The target is the cobalt-zinc-cadmium resistance protein CzcD from Luteococcus, possibly a single domain of it, and the binder is a 112-residue nanobody (VHH). All structures and binding outcomes described here are computed, and none has been measured.

Target sequence: MTTELPLANQSGGCGCGHEHEIEVPTLVAGQIPHAVRHGAIIGALGQLPSGGRMDLVAPHVPTPLLDQIEQLFPGVYSTQVIDPTPQAYRIRFTKA

Starting nanobody: EVQLVESGGGLVQAGGSLRLSCVASGILGMDSEMAWYRQPPGNERDWVATIRKKYKWYADSVKGRFTVSRDNAKNTLYLQMNSLEPEDTATYYCWDHDRKIWGQGTLVTVSS

Backbone model:
Amino acid sequence: MTTELPLANQSGGCGCGHEHEIEVPTLVAGQIPHAVRHGAIIGALGQLPSGGRMDLVAPHVPTPLLDQIEQLFPGVYSTQVIDPTPQAYRIRFTKA
Amino acid sequence: EVQLVESGGGLVQAGGSLRLSCVASGILGMDSEMAWYRQPPGNERDWVATIRKKYKWYADSVKGRFTVSRDNAKNTLYLQMNSLEPEDTATYYCWDHDRKIWGQGTLVTVSS
Repeated sequence: MTTELPLANQSGGCGCGHEHEIEVPTLVAGQIPHAVRHGAIIGALGQLPSGGRMDLVAPHVPTPLLDQIEQLFPGVYSTQVIDPTPQAYRIRFTKA
Repeated sequence: EVQLVESGGGLVQAGGSLRLSCVASGILGMDSEMAWYRQPPGNERDWVATIRKKYKWYADSVKGRFTVSRDNAKNTLYLQMNSLEPEDTATYYCWDHDRKIWGQGTLVTVSS
């Protein structure tokens, strides 16, 4: 490699079109051991900058997790479902 | 055994409103994960909205115009459809995610 990797990857001016080549970080809930699942997801959300996004893939709406996030951080995260099927949700969190 | 029965479909002019109902029989409504899907004529079934407890999500094409809600005492899921467009013409289906059960559908036709 040359000594430098593109952070915004070539084209996106961050903070303007909001369309970057950078992929949204994605966690798959079923791949996280149950005992640490909520903590791992919440910890990852906490690392996001303001305006940052993270996706969570889950087989159903994870209401216990969503309840916990709203209790801990009221009004900080919003959610959108991306490409849902009857069997799977991709839930996009956006940090205010 | 649970069955889902949709109702409230019909013919409406563009810009109009309809309210769809989905009644679950044989089981008391709870915090089950419920959704609305629609199938336009000659097309695949598309997701419209999902509700579980207080959490609601909408397809981009209906966001701001449609509202999903439920009445747990009546085991009924609702879809309030406002500012209807001809592209909303479809058979609308209720989906119980927990039980993997579809309703039979109710036809909505939006005329120009």

Residues are numbered sequentially along each chain, not by an antibody scheme. The site on the target comprises helical residues T63, L66 and D67, strand residues T79, Q80, V81 and Y89, and loop residues P59, H60, V61, P84, T85 and P86.

In the starting nanobody, E33 of CDR1 meets target H60, V61 and Y89. From CDR2, T50 meets target Y89, R52 lies against V61 and T63, K53 and Y55 engage the helix, and W57 reaches the strand at T79 to V81. Binder Y37, W95, H97 and W102 gather around target P86, while binder W47 rests on V81 and P84. Each variant is made from, and compared with, the best design so far, called the incumbent.

Carrying Y58L, the nanobody is predicted to bind better than the starting design. Neither the tyrosine nor the leucine at this CDR2 position makes lasting contact with the target, so the contacts do not explain the gain. An indirect effect through neighboring binder W57 is conceivable. Y58L becomes the incumbent.

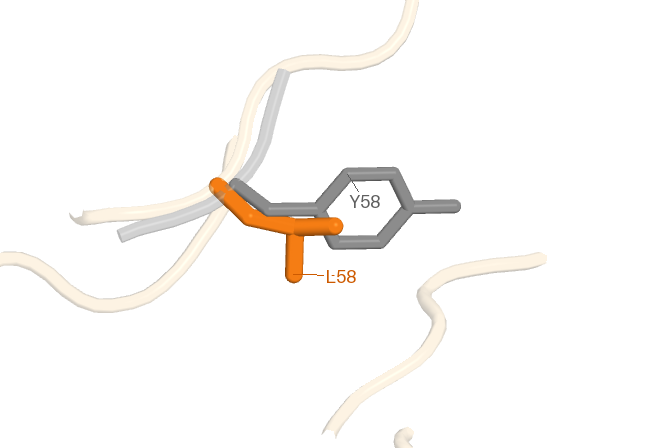
Y58L, with no target residue near enough to draw; in the close-ups the old side chain is gray, the new one orange and target residues blue. These views use one predicted model apiece and draw its polar contacts as dashes; a bond that most other predictions lack is treated as absent in the text.

The Y55F variant is computed to be detrimental. Phenylalanine still lies against target T63, L66 and D67, but without the hydroxyl it loses the hydrogen bonds to the side chain and backbone of D67. Binder K54 gains a salt bridge to that aspartate, while binder R52 and W57 lose contact with target V61 and T79, respectively. The ring alone appears insufficient, and Y55 stays.

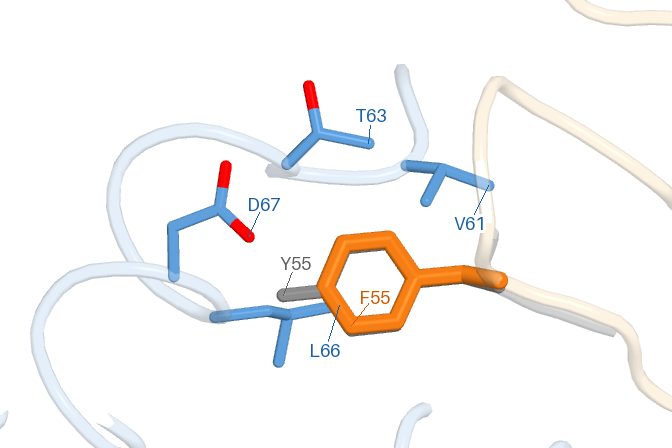
Y55F with target V61, T63, L66 and D67.

With T50N, the binder is expected to hold the target more loosely. Threonine both hydrogen-bonds to target Y89 and sits snugly against it, whereas asparagine only grazes V61, V81 and Y89. The amide is capable of hydrogen bonding, but its shape probably suits this largely nonpolar spot poorly. T50 is retained.

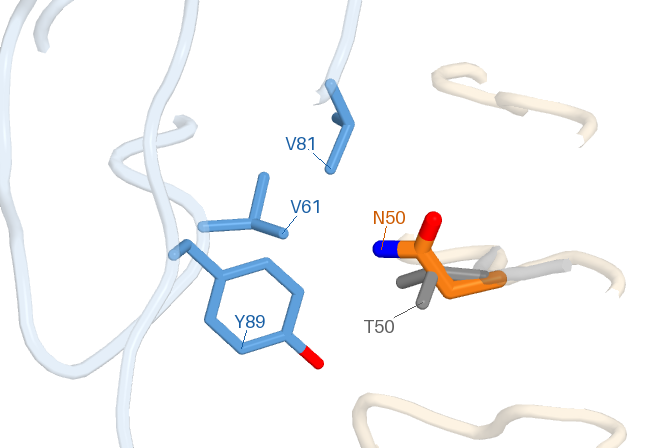
T50N with target V61, V81 and Y89.

Carrying R52S, the binder is predicted to bind far worse than the incumbent. Arginine donates a hydrogen bond to the backbone of target V61 and lies along V61 and T63. Serine keeps only the nonpolar contact with V61, apparently too short to fill the space. Binder W57 also loses contact with target T79, and a new salt bridge from binder K54 to target D67 does not compensate.

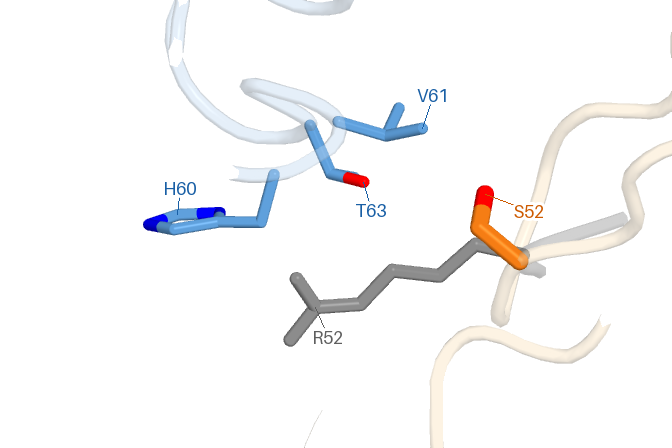
R52S with target H60, V61 and T63.

The R52L variant is detrimental in the model. Leucine preserves the contacts with target V61 and T63 but cannot donate the hydrogen bond, and binder E33 loses its contact with target H60. The penalty is smaller than for serine, which suggests that covering both V61 and T63 matters. The incumbent keeps R52.

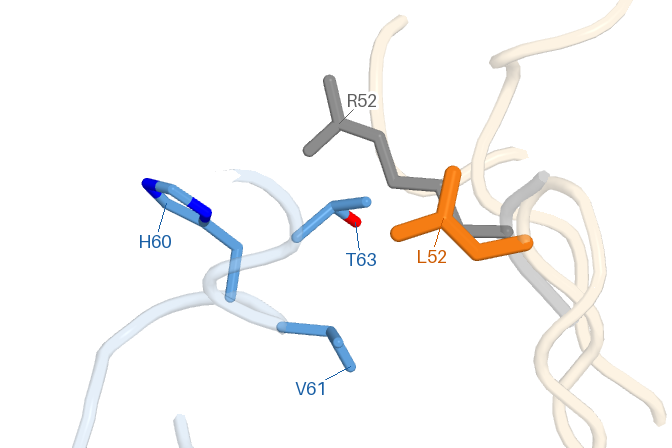
R52L with target H60, V61 and T63.

With E33S, predicted binding is weaker. Glutamate lies against target H60, V61 and Y89 and is modelled with hydrogen bonds to the V61 backbone and to Y89, while serine merely brushes V61. Binder H97 picks up contacts with target Q87 and Y89, but binder R52 loses its bond to V61 and binder W57 its contact with T79. Serine seems to lack the reach needed here.

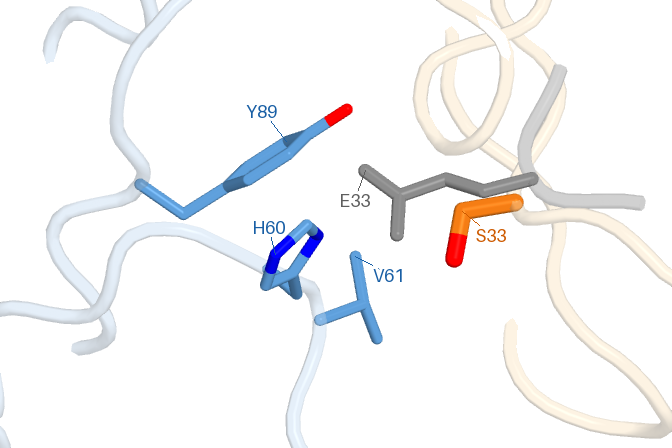
E33S with target H60, V61 and Y89.

Carrying E33G, the binder is expected to bind worse than the incumbent. With no side chain, position 33 has no persistent contact with the target. Binder H97 gains contacts with target P86 and Y89, including a hydrogen bond to Y89, but gives up its bond to the P59 backbone. As with serine, the histidine appears to be an incomplete substitute, and E33 stays.

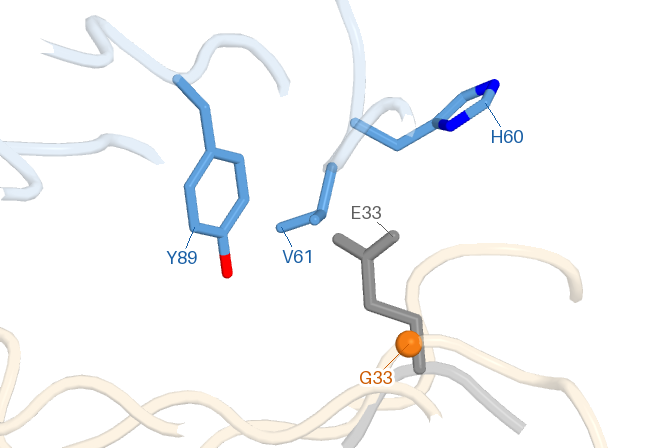
E33G with target H60, V61 and Y89.

The Y55R variant is predicted to be strongly detrimental. Tyrosine covers target T63, L66 and D67 and hydrogen-bonds to D67. Arginine might in principle pair with that aspartate, but the variant yields no reliable binding arrangement, so its contacts cannot be assigned. The mutation is dropped.

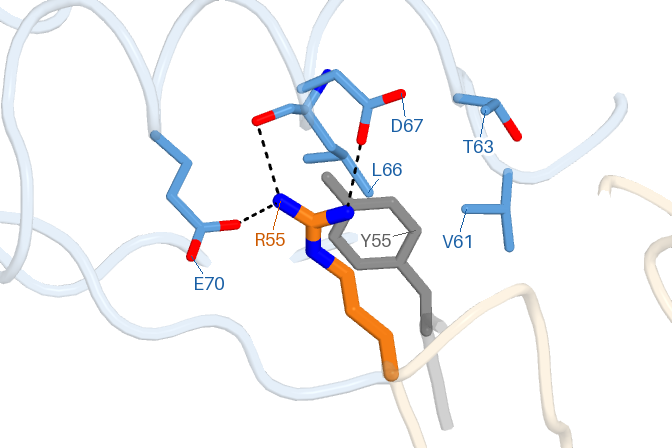
Y55R with target V61, T63, L66, D67 and E70.

With T50E, the modelled interaction is looser. Glutamate keeps both the contact and the hydrogen bond with target Y89 and adds contact with V61. However, binder E33 loses its hold on Y89, and binder R52 no longer lies against V61. A longer acidic side chain plausibly crowds or repels E33, so the bond is kept at the expense of neighboring interactions.

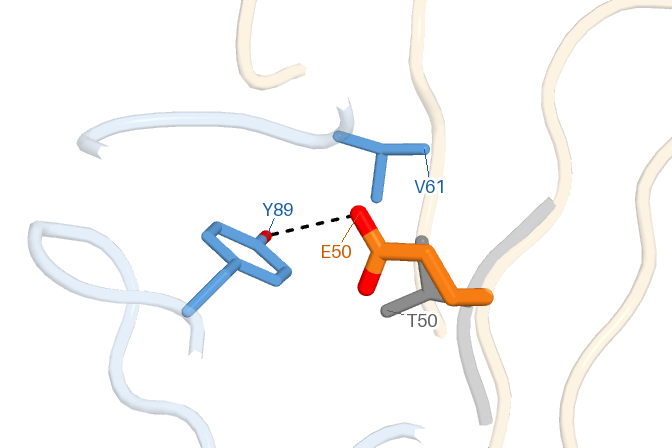
T50E with target V61 and Y89.

Carrying T50S, the binder is computed to bind worse than the incumbent. Serine retains the hydrogen bond and the contact with target Y89, so the contacts offer no clear explanation. The missing methyl group may help to fill space or to orient the hydroxyl. Threonine remains in place.

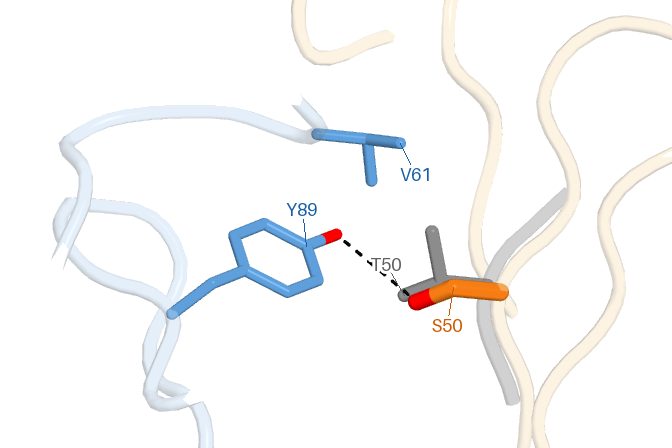
T50S with target V61 and Y89.

The R52K variant is predicted to be beneficial. Like arginine, lysine hydrogen-bonds to the backbone of target V61 and lies along V61 and T63. The unchanged contacts leave the gain unexplained, although the slimmer amine may fit more easily than a guanidinium group. The incumbent is now R52K/Y58L.

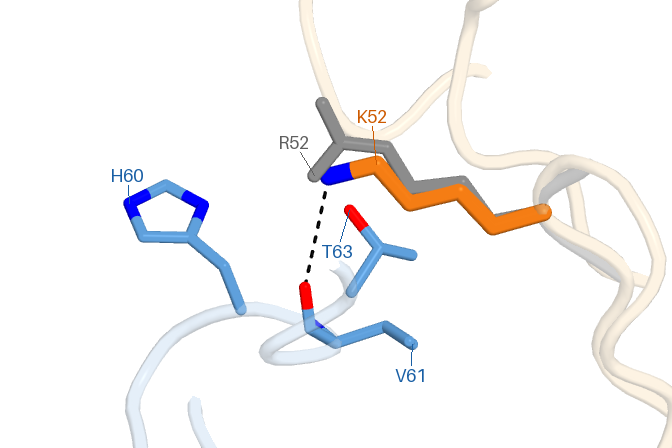
R52K with target H60, V61 and T63.

With Y55R, this time on the K52 background, binding is expected to be much looser. Arginine forms a salt bridge with target D67 and keeps the contact with L66 and the hydrogen bond to its backbone. It loses the tyrosine's close fit against T63 and D67 and the bond to the D67 backbone, and binder W57 loses contact with target T79. Charge pairing apparently cannot replace a ring lying across the helix, so Y55 stays.

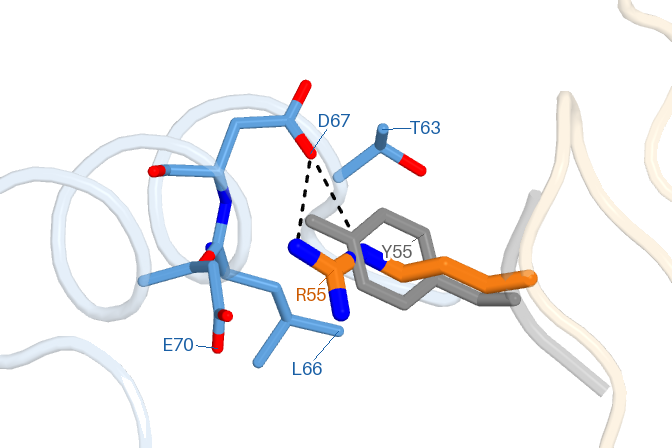
Y55R with target T63, L66, D67 and E70.

Carrying W57Y, the binder is predicted to bind better than the incumbent. Tyrosine maintains the contacts with target V61, T79, Q80 and V81 and the hydrogen bond to T79. The tryptophan's contact with target L66 disappears, as does the bond from binder Y55 to the L66 backbone. These losses do not account for an improvement, though the smaller ring may sit more comfortably against the strand. W57Y is carried forward.

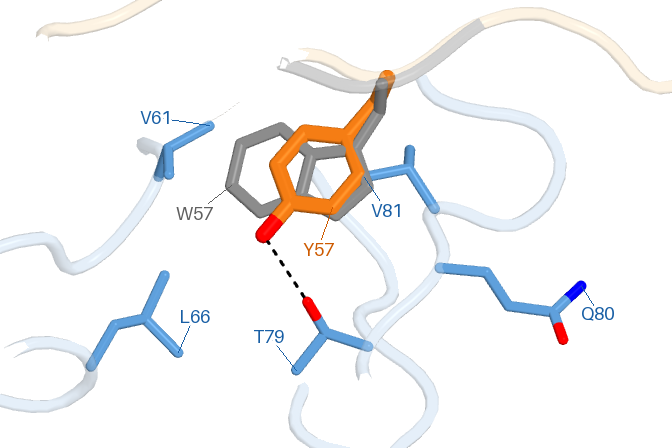
W57Y with target V61, L66, T79, Q80 and V81.

The E33Q variant is computed to be beneficial. Glutamine keeps the contacts with target H60 and V61 and the hydrogen bonds to the V61 backbone and Y89, though it no longer rests against Y89. The neutral amide has the same reach as glutamate, can donate as well as accept hydrogen bonds, and is probably less costly to bury. The incumbent becomes E33Q/R52K/W57Y/Y58L.

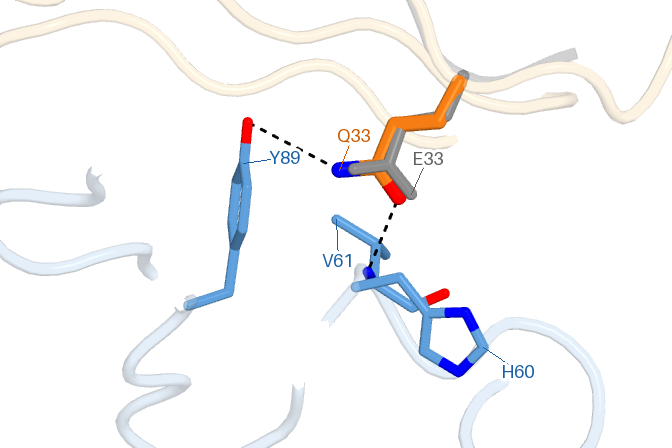
E33Q with target H60, V61 and Y89.

With K52Y, the binder is predicted to hold the target far more loosely. Tyrosine loses the lysine's hydrogen bond to the target V61 backbone and makes only glancing contact with V61 and T63, while binder H97 gains contact with target H60. A broad, rigid ring seems unable to settle where an aliphatic chain fits. K52 is retained.

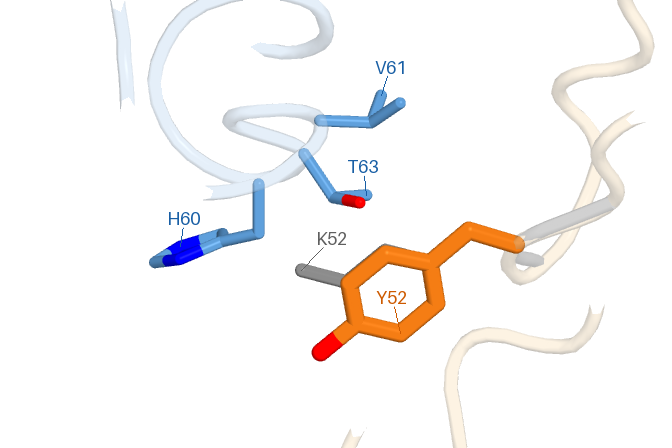
K52Y with target H60, V61 and T63.

Carrying Y55L, the binder is expected to bind far worse than the incumbent. Leucine only skims target V61, T63 and L66 and loses every interaction with D67; binder H97 again gains contact with target H60. The penalty exceeds that seen earlier for phenylalanine, suggesting that the flat ring contributes in addition to the hydroxyl.

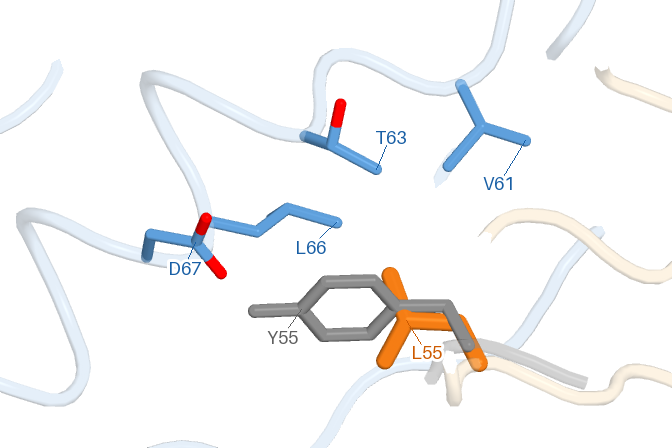
Y55L with target V61, T63, L66 and D67.

The Q33R variant is strongly detrimental in the model. Glutamine bridges the target V61 backbone and Y89, whereas with arginine no dependable placement of the binder emerges. A longer, positively charged side chain may be hard to accommodate here, but there are no contacts to confirm this. Q33 stays.

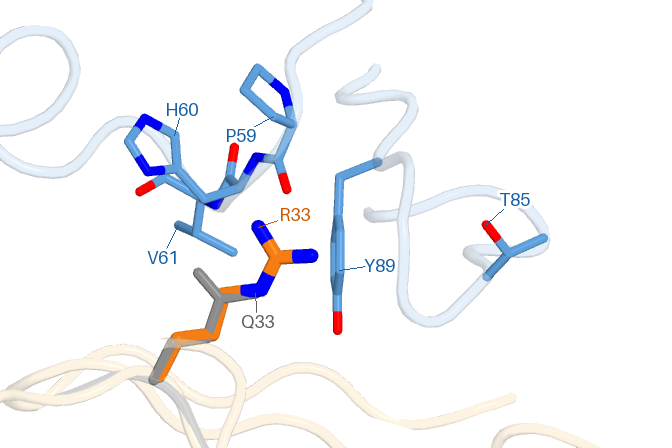
Q33R, laid onto the earlier design's pose, with target P59, H60, V61, T85 and Y89.

With K52I, predicted binding is about the same as the incumbent's. Isoleucine keeps the contacts with target V61 and T63 but forms no hydrogen bond to the V61 backbone, so that bond appears dispensable when the nonpolar fit is good. Leucine made the same contacts yet fell short in an earlier background, so branching or surrounding residues may matter. The incumbent keeps K52.

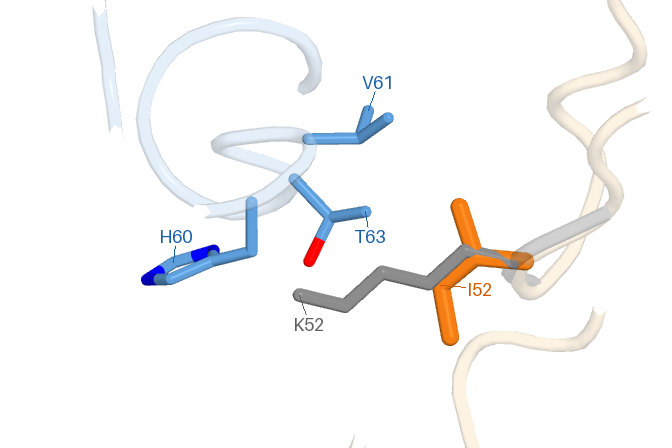
K52I with target H60, V61 and T63.

Carrying Q33K, the binder is predicted to bind far worse than the incumbent. As with arginine, the complex cannot be modelled with confidence, so the fate of the glutamine's bonds to target V61 and Y89 is unknown. Together, these results suggest that long cationic side chains do not suit this position.

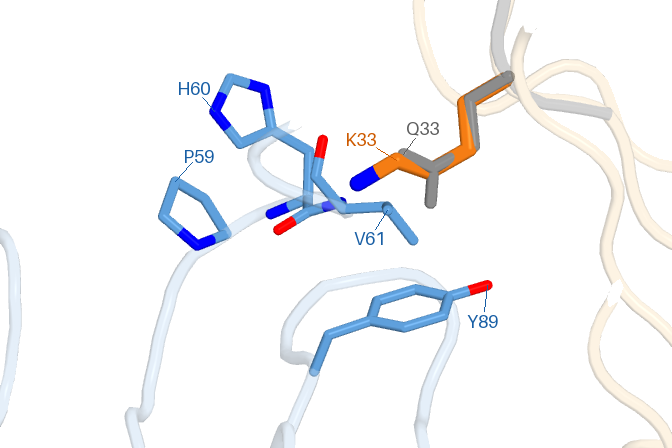
Q33K, laid onto the earlier design's pose, with target P59, H60, V61 and Y89.

The best design overall is E33Q/R52K/W57Y/Y58L. It is predicted to bind far better than the starting nanobody, and its interface is modelled with confidence.

Final nanobody: EVQLVESGGGLVQAGGSLRLSCVASGILGMDSQMAWYRQPPGNERDWVATIKKKYKYLADSVKGRFTVSRDNAKNTLYLQMNSLEPEDTATYYCWDHDRKIWGQGTLVTVSS

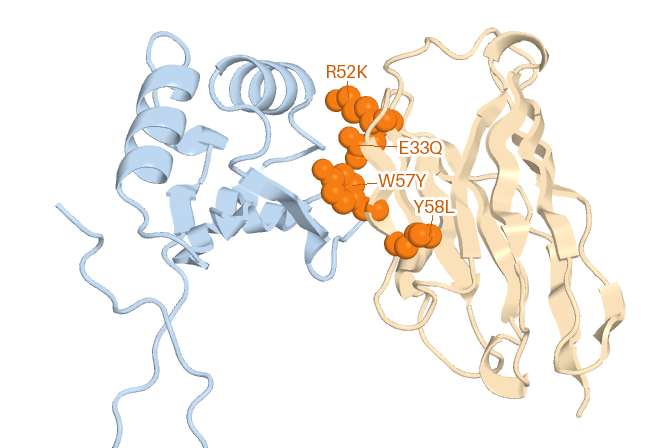
The final complex, with the target pale blue, the binder pale orange and side chains that differ from the start as orange spheres.

Against this target, the predictions favor conservative refinements at binder positions 33, 50, 52, 55 and 57. Position 33 does best with glutamine, a neutral side chain long enough to bond to the target V61 backbone and Y89. Position 50 prefers threonine against target Y89. Position 52 needs to cover target V61 and T63, which lysine and isoleucine do about equally well. Position 55 calls for tyrosine, with its ring on the target helix and its hydroxyl at D67. Tyrosine is also preferred to tryptophan at 57, along target T79 to V81, and leucine is preferred at 58 despite making no steady contact. The binder residues around target P86 and V81 that lie in the framework or CDR3, and the salt bridge from binder K53 to target D67, persist in the final model but are untested by mutation.

The predictions most strongly disfavor arginine or lysine at 33, serine or tyrosine at 52, and arginine or leucine at 55. They also weigh against serine or glycine at 33, asparagine, glutamate or serine at 50, leucine at 52 and phenylalanine at 55. At this site, a side chain's size and shape appear to count for more than an added salt bridge.